Biochemist: The target is an anti-sigma factor antagonist from Streptomyces: MTDSISVAKVTVELDVSTAGAMRKMLVDLVKQGRFFLVVDLTGVDHVDSTGVGVFIGVLKRIRAHDGALALVLTSDGVLRYFRWAGLTKVFPIFGTVDTAVEFLGREVPNAHA

The starting binder is an antibody Fv: VH: EVQLVQSGAEVKKPGSSVKVSCKASGGTFGIYSISWVRQAPGQGLEWMGGIIPVVGLTNYAQKFQGRVTITADESTSTAYMELSSLRSEDTAVYYCARVDIDTEIGFDSWGQGTLVTVSS VL: NFMLTQPHSVSESPGKTVTISCTRSSGSIEEYGAYWYQQRPGSAPTTVIYRNKNRFSGVPDRFSGSIDSSSNSASLTISGLKTEDEADYYCQSMDYDTQIWVFGGGTKLTVL

A model of the two together, with the target as the first chain:
């Protein structure tokens, strides 16, 4: 991955018990100036509004710094949830970390031709 | 349990605009969307559009694109629907309804309805 | 976009069974989901069935929803029909890729 892009891997369900730790990790990256984030959800089989609330909160913070956030997910159930909720219009979603990183690489300001 | 309370009935002239409010109270306030549905006298239900307040994402039925504006104020848990360039055909009861995205119930709570009458 | 087609009216005697159909013109009604609402005169609609066949809280088990994939249709079935079931019934579905919701034209149920 490029020096400008950070990848955060999630290995457990996002619910009330785990959302706080995930939010802290992602917010700490933003506080360190990491404004281009890939959240890898390939290890996640379930997500609810608590977990999505974390990603929305981080997205709002990142947008204040002209950054971008992309999600990586492969579970059909998680993808159906995002589609049903209309969240595919909010978050760019990719099947692999590499494609998400490539997408965000086009968004980074120093990627001039 | 969430309750949706709408603003009162309005009488409007053709060519004017109306703005109806929908305040959510009670229950759990997760991520949700608010939709607006109208029903002309003796007619069926017609979806107009909706908003996901936490991100400000709006979607409108093609029929109302360009005339309807849906907004939300998270601090007061209130959504608004504004319909412009009113015509007599816009006389209807206007409902708001909520979708909690976790439950996939669809419209699980309905406002009481707001009668908007458009007459000269 | 898509349309949902319902019969304009149905009628049946108390104690009998009635079925109201709802056909979706394009896209799988099973995948996108079918929803059913009851509306009595002068009242806001109330939810009866969501996601094809799940009853909303407080809805009697004599109300049921079903899907016929071959005809791309949903049905609301009311058994043991009561006079209090006399109402308008609307089916609804969505396209969750565009977040567009569509109602059927509604069916007036008369209990004779």
């Amino acid at each position: 991955m490029t020096d400008s892009i950070s990848v955060a891997k999630v290995t457990v369900e996002l619910d009330v018990s785990t959302a706080g730790a995930m939010r802290k990790m992602l917010v700490d990256l933003v506080k360190q100036g990491r404004f281009f984030l890939v959240v890898d959800l390939t290890g996640v089989d379930h997500v609810d509004s608590t977990g999505v609330g974390v990603f929305i909160g981080v997205l709002k913070r990142i947008r204040a710094h002209d950054g971008a956030l992309a999600l990586v997910l492969t579970s059909d159930g998680v993808l159906r949830y995002f589609r049903w909720a209309g969240l595919t219009k909010v978050f760019p979603i990719f099947g692999t970390v590499d494609t998400a990183v490539e997408f965000l690489g086009r968004e980074v300001p120093n990627a001039h031709a | 349990e969430v309750q949706l309370v709408q603003s009162g009935a309005e009488v409007k002239k053709p060519g004017s605009s109306v703005k109806v409010s929908c305040k959510a109270s009670g229950g759990t306030f997760g991520i949700y969307s608010i939709s607006w549905v109208r029903q002309a006298p003796g007619q069926g239900l017609e979806w107009m559009g909706g908003i996901i307040p936490v991100v400000g994402l709006t979607n409108y039925a093609q029929k109302f694109q360009g005339r309807v504006t849906i907004t939300a104020d998270e601090s007061t848990s209130t959504a608004y629907m504004e319909l412009s360039s009113l015509r007599s055909e816009d006389t209807a009861v206007y409902y708001c309804a909520r979708v909690d995205i976790d439950t996939e119930i669809g419209f699980d709570s309905w406002g009481q309805g707001t009668l908007v009458t458009v007459s000269s | 976009n898509f349309m949902l087609t319902q019969p304009h009216s149905v009628s049946e005697s108390p104690g009998k069974t009635v079925t109201i159909s709802c056909t979706r013109s394009s896209g799988s009604i099973e995948e996108y989901g079918a929803y059913w609402y009851q509306q009595r005169p002068g009242s806001a609609p109330t939810t009866v069935i969501y996601r094809n066949k799940n009853r909303f809280s407080g809805v009697p088990d004599r109300f049921s929803g079903s899907i016929d994939s071959s005809s791309n249709s949903a049905s609301l079935t009311i058994s043991g029909l009561k006079t209090e079931d006399e109402a308008d019934y609307y089916c609804q579905s969505m396209d969750y890729d565009t977040q567009i919701w569509v109602f059927g034209g509604g069916t007036k149920l008369t209990v004779l």

Where do they meet?

Structural biologist: On a mostly helical surface. Numbering sequentially along each chain, the target offers a hydrophobic stretch around Val52, Ile56 and Val90, the ring of Trp84, and polar groups at Ser49 and Tyr81. Its Lys60, Arg80, Arg83 and Lys89 add positive charge. The structures and effects on binding are all computed, so treat them as plausible estimates, not measurements.

Biochemist: What happens with heavy-chain valine 54 to isoleucine?

Structural biologist: The predicted effect is strongly negative. In CDR-H2, Val54 rests against target Ile56 while its backbone hydrogen-bonds to target Lys60. The variant has no reliably placed complex. Isoleucine adds only a methylene group, so space here may be tight.

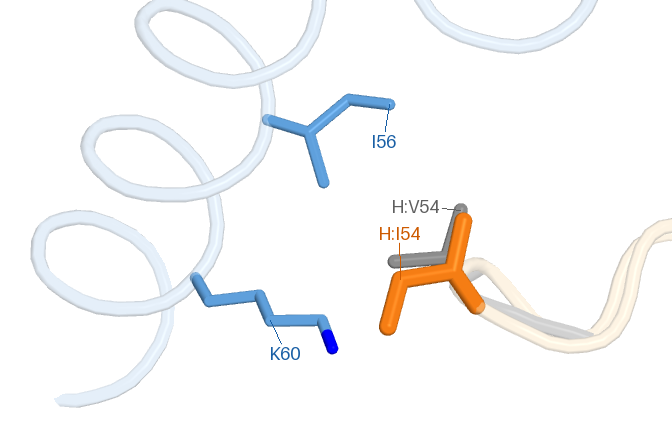
Heavy-chain valine 54 to isoleucine, overlaid on the earlier pose, with the old side chain gray, the new one orange, and target Ile56 and Lys60 blue. These views use one predicted model apiece and draw its polar contacts as dashes; the text goes by what most predictions agree on, which may be fewer bonds.

Biochemist: And heavy-chain isoleucine 31 to valine?

Structural biologist: The predicted effect is neutral. This CDR-H1 residue keeps its contacts with target Val52 and Ile56 but no longer reaches Ser49, and heavy-chain Asp102 loses its hydrogen bond to target Tyr81. The remaining hydrophobic contact seems sufficient, but the starting sequence stays as the working design.

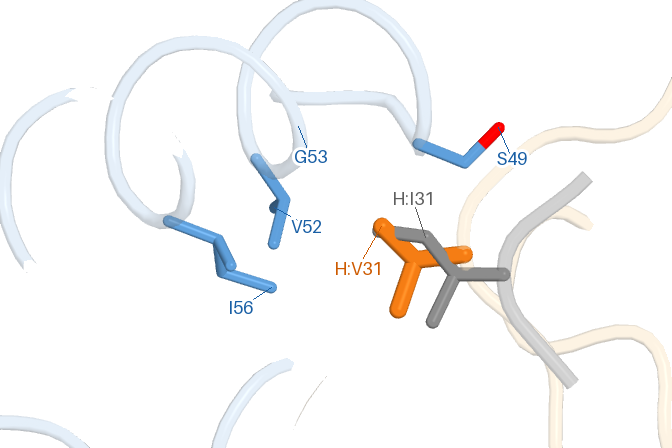
Heavy-chain isoleucine 31 to valine, with target Ser49, Val52, Gly53 and Ile56.

Biochemist: How about heavy-chain valine 55 to lysine?

Structural biologist: Strongly negative, by prediction. Val55, in CDR-H2, nestles against target Ile56 and Val90, and with lysine the binding arrangement becomes uncertain. A charged group probably sits poorly on those hydrocarbon side chains, especially with target Lys60 nearby.

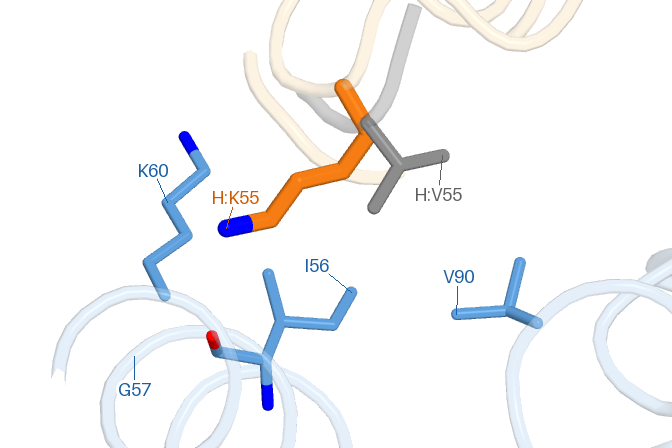
Heavy-chain valine 55 to lysine, overlaid on the earlier pose, with target Ile56, Gly57, Lys60 and Val90.

Biochemist: What does light-chain aspartate 97 to glutamate do?

Structural biologist: Its predicted effect is negligible, so aspartate stays. This CDR-L3 residue only grazes target Arg83 and Lys89, and glutamate grazes just Lys89. Lengthening a side chain at the rim while keeping its charge apparently matters little.

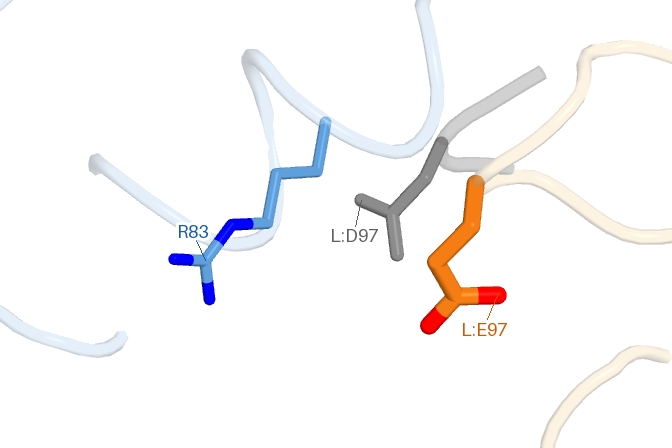
Light-chain aspartate 97 to glutamate, with target Arg83.

Biochemist: And light-chain tyrosine 35 to leucine?

Structural biologist: That has a large negative predicted effect. Tyr35, in CDR-L1, makes only glancing contact with target Trp84, yet the leucine variant cannot be placed on the target with confidence. So slight a contact does not explain the loss.

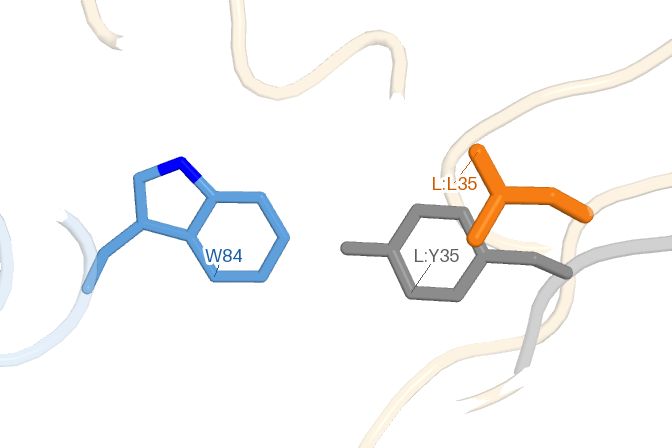
Light-chain tyrosine 35 to leucine, with target Trp84.

Biochemist: What about heavy-chain valine 55 to arginine together with heavy-chain leucine 57 to arginine?

Structural biologist: For the pair, the predicted effect is strongly negative. In CDR-H2, Val55 covers target Ile56 and Val90, and Leu57 lies along target Lys89. With the arginines, no dependable complex emerges. They plausibly spoil hydrophobic contact and repel the target's lysines, though their shares of the loss cannot be separated.

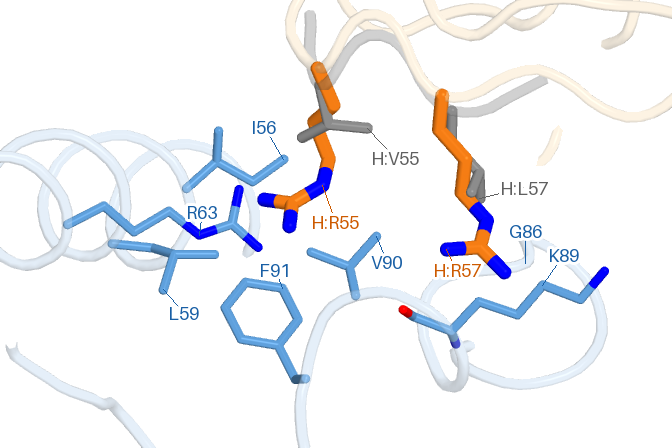
Heavy-chain valine 55 to arginine and leucine 57 to arginine, overlaid on the earlier pose, with target Ile56, Leu59, Arg63, Gly86, Lys89, Val90 and Phe91.

Biochemist: And heavy-chain valine 99 to phenylalanine with heavy-chain aspartate 102 to leucine?

Structural biologist: Again the prediction is strongly negative. Both lie in CDR-H3, where Val99 meets target Trp84 and Asp102 hydrogen-bonds to target Tyr81 and to the side chain and backbone of target Ser49. The variant's placement is unresolved. Leucine's side chain cannot form those bonds, and phenylalanine may crowd the tryptophan, so either could be responsible.

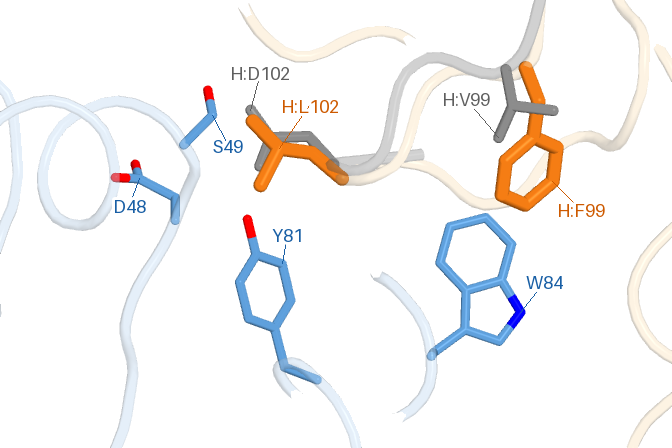
Heavy-chain valine 99 to phenylalanine and aspartate 102 to leucine, overlaid on the earlier pose, with target Asp48, Ser49, Tyr81 and Trp84.

Biochemist: How does light-chain tyrosine 96 to phenylalanine fare?

Structural biologist: The predicted effect is positive, and this variant becomes the working design. Either ring at this CDR-L3 position lies against target Arg83 and Trp84, so the contacts alone do not explain the gain. Perhaps the hydroxyl gives up contact with water without finding a partner, a cost phenylalanine avoids.

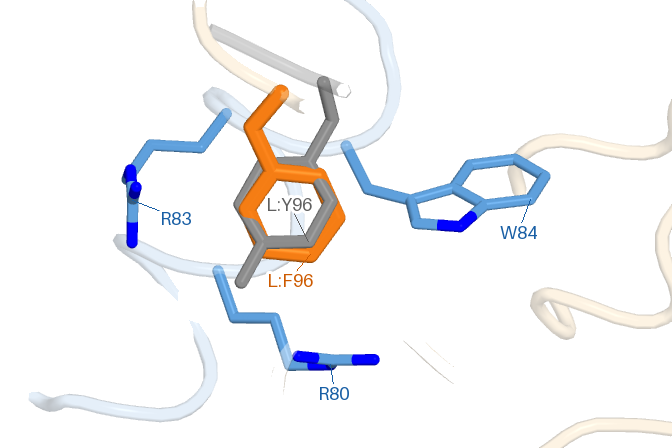
Light-chain tyrosine 96 to phenylalanine, with target Arg80, Arg83 and Trp84.

Biochemist: What about heavy-chain isoleucine 52 to leucine?

Structural biologist: This is also predicted to be positive, and it is carried forward. In CDR-H2, isoleucine brushes target Ala85, whereas leucine brushes both Ala85 and Leu87. Heavy-chain Ile101 also gains contact with target Ser49. Moving the branch point may let the same hydrophobic bulk fit more comfortably.

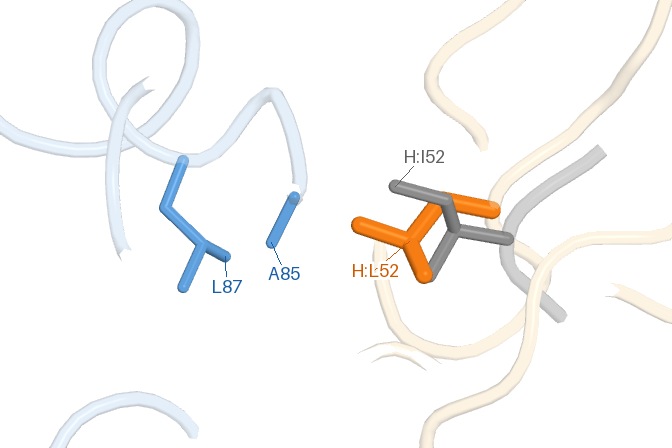
Heavy-chain isoleucine 52 to leucine, with target Ala85 and Leu87.

Biochemist: And heavy-chain isoleucine 31 to glutamine with heavy-chain valine 55 to glycine?

Structural biologist: Together they have a negative predicted effect. Heavy-chain position 31 trades packing against target Ser49 and Val52 for a hydrogen bond to the Ser49 backbone. The glycine gives up target Ile56 and Val90 and merely skims Arg63, while heavy-chain Val54 loses its backbone bond to target Lys60. The new bond probably cannot repay those losses, but neither substitution can be blamed alone.

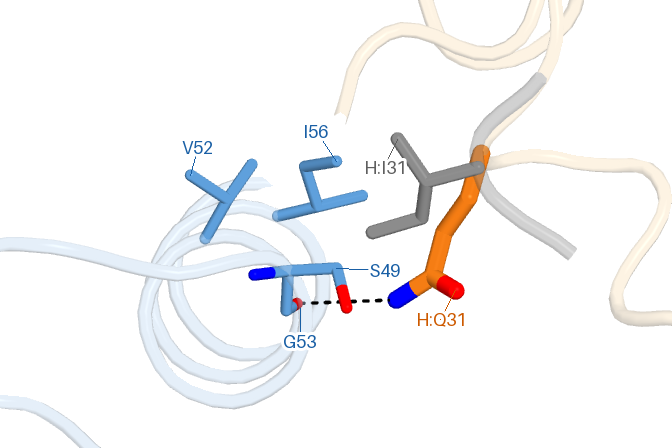
Heavy-chain isoleucine 31 to glutamine, with target Ser49, Val52, Gly53 and Ile56.

Biochemist: What happens with heavy-chain valine 55 to leucine?

Structural biologist: The predicted effect is negative. Leucine still reaches target Ile56 and Val90, but heavy-chain Leu57 loses its contact with target Lys89. Hydrophobic character alone seems insufficient here, and valine's compact shape may fill the space without disturbing its neighbours.

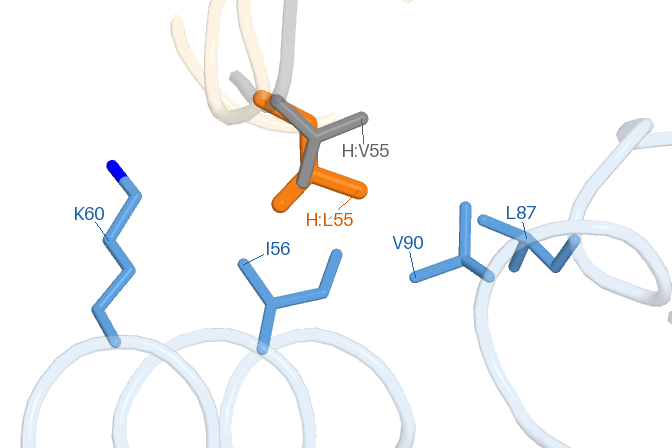
Heavy-chain valine 55 to leucine, with target Ile56, Lys60, Leu87 and Val90.

Biochemist: And heavy-chain aspartate 102 to tyrosine?

Structural biologist: A large negative effect is predicted. In the working design, aspartate fits against target Asp48 and Ser49 and hydrogen-bonds to Ser49 and Tyr81. With tyrosine, the complex is poorly defined. A bulky ring bearing a hydroxyl presumably cannot reproduce the bonding geometry of a small carboxylate.

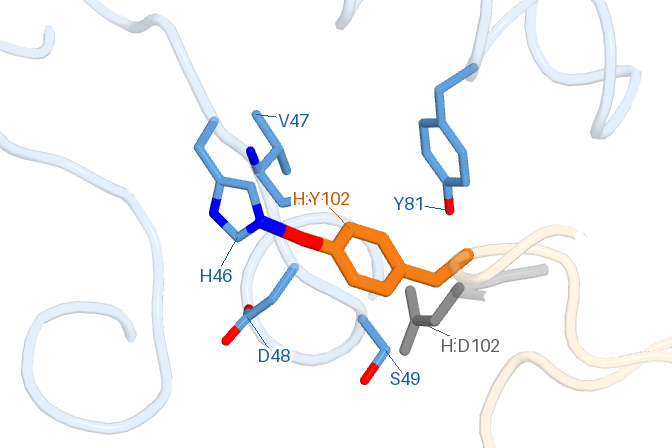
Heavy-chain aspartate 102 to tyrosine, with target His46, Val47, Asp48, Ser49 and Tyr81.

Biochemist: How about light-chain tyrosine 35 to valine?

Structural biologist: The prediction is essentially unchanged, and tyrosine stays. By now Tyr35 hydrogen-bonds to target Trp84, whereas valine makes no consistent target contact, so that bond appears dispensable. The contacts do not explain why valine is tolerated and leucine is not, and the two are compared with different working designs.

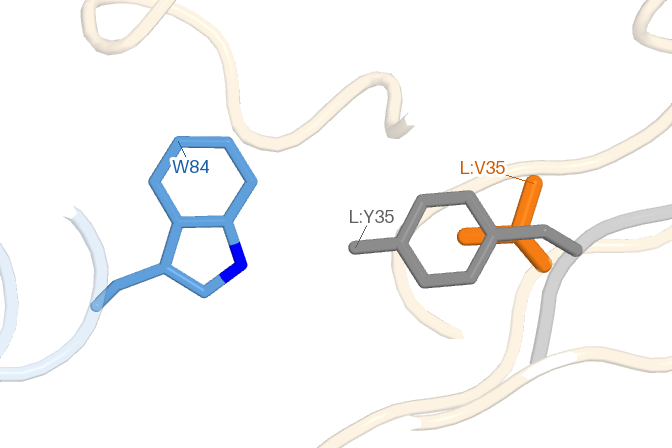
Light-chain tyrosine 35 to valine, with target Trp84.

Biochemist: What about heavy-chain phenylalanine 29 to serine with heavy-chain glutamate 104 to glycine?

Structural biologist: The predicted effect is positive, and both enter the working design. Position 29, in CDR-H1, has no persistent target contact before or after. In CDR-H3, Glu104 forms a salt bridge with target Arg80 and leans on Trp84, while glycine only skirts that ring. Losing contacts does not explain a gain. The loops may settle more favorably, but neither substitution can take the credit alone.

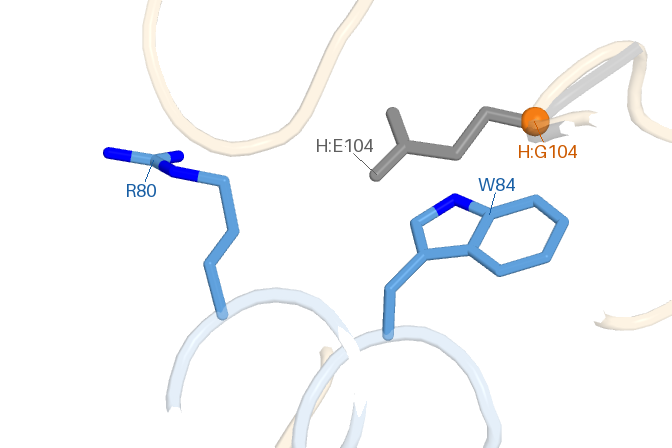
Heavy-chain glutamate 104 to glycine, with target Arg80 and Trp84.

Biochemist: And heavy-chain valine 54 to aspartate?

Structural biologist: Here the predicted effect is strongly negative. Aspartate keeps both the contact with target Ile56 and the backbone bond to target Lys60. Elsewhere, light-chain Tyr35 gains packing against target Trp84, but heavy-chain Ile101 leaves target Ser49, and light-chain Asp97 loses the salt bridge it now has with target Arg83. Holding a carboxylate against isoleucine is probably costly, even with a lysine close by.

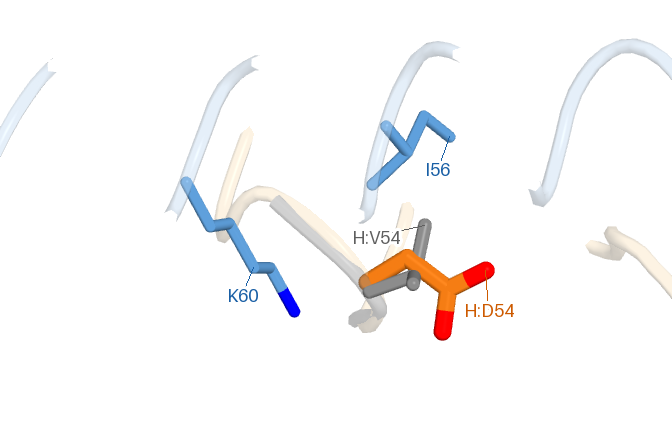
Heavy-chain valine 54 to aspartate, with target Ile56 and Lys60.

Biochemist: What does heavy-chain aspartate 102 to valine do alongside light-chain glutamine 99 to tryptophan?

Structural biologist: Their predicted effect is strongly negative. Asp102 bonds to target Ser49 and Tyr81, while Gln99, in CDR-L3, hydrogen-bonds to the backbone of target Arg83 and lies against Gly86 and Lys89. The variant has no trustworthy placement. Losing aspartate fits the other results at that position, though tryptophan's bulk could also contribute.

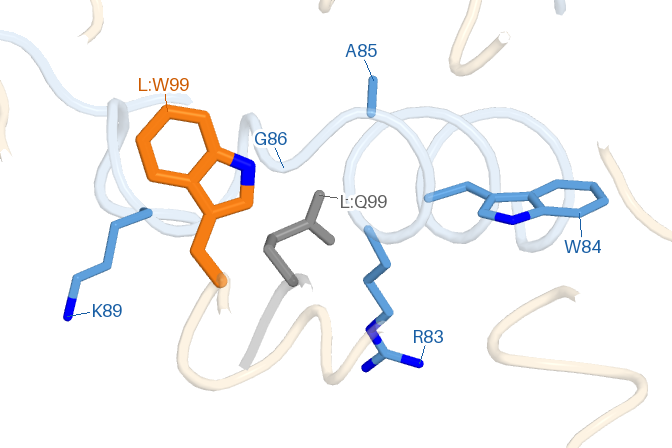
Light-chain glutamine 99 to tryptophan, with target Arg83, Trp84, Ala85, Gly86 and Lys89.

Biochemist: Which design comes out best overall?

Structural biologist: The one combining light-chain tyrosine 96 to phenylalanine with heavy-chain isoleucine 52 to leucine, phenylalanine 29 to serine and glutamate 104 to glycine. Relative to the start, the predicted effect is strongly positive, and the interface is modelled with confidence.

Its sequence is: VH: EVQLVQSGAEVKKPGSSVKVSCKASGGTSGIYSISWVRQAPGQGLEWMGGILPVVGLTNYAQKFQGRVTITADESTSTAYMELSSLRSEDTAVYYCARVDIDTGIGFDSWGQGTLVTVSS VL: NFMLTQPHSVSESPGKTVTISCTRSSGSIEEYGAYWYQQRPGSAPTTVIYRNKNRFSGVPDRFSGSIDSSSNSASLTISGLKTEDEADYYCQSMDFDTQIWVFGGGTKLTVL

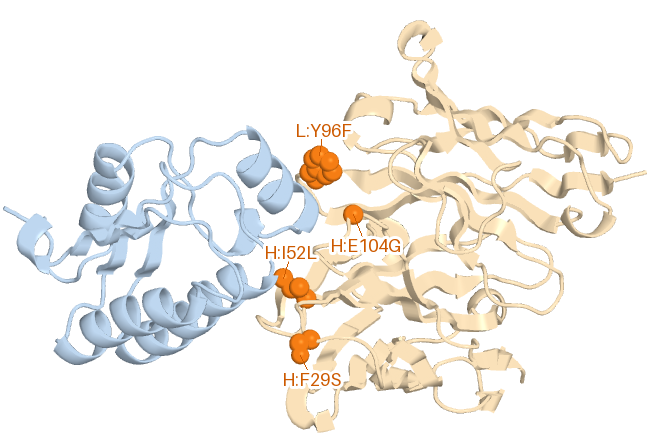
The whole final complex, with the target pale blue, the binder pale orange and the side chains that differ from the start as orange spheres.

Biochemist: So what does this target want from a binder?

Structural biologist: The predictions favor compact hydrophobic side chains over target Val52, Ile56 and Val90: valine at heavy-chain 54 and 55, and isoleucine or valine at heavy-chain 31. They prefer leucine at heavy-chain 52, near target Ala85 and Leu87, and aspartate at heavy-chain 102, bonding to target Ser49 and Tyr81.

Target Trp84 is surrounded by nonpolar heavy-chain Val99 and light-chain Met94 and Phe96, with phenylalanine favored over tyrosine. Among the basic target residues, Lys60 pairs with heavy-chain Glu74, Lys89 with heavy-chain Leu57 and Asn59, and Arg83 with light-chain Asp97 and Gln99, although no variant isolates the worth of those pairings. The salt bridge to target Arg80 appears expendable, since heavy-chain Ser29 and Gly104 are favored together.

The predictions argue against charge or extra bulk at heavy-chain 54 and 55, hydrophobic or aromatic replacements for heavy-chain Asp102, and leucine at light-chain 35.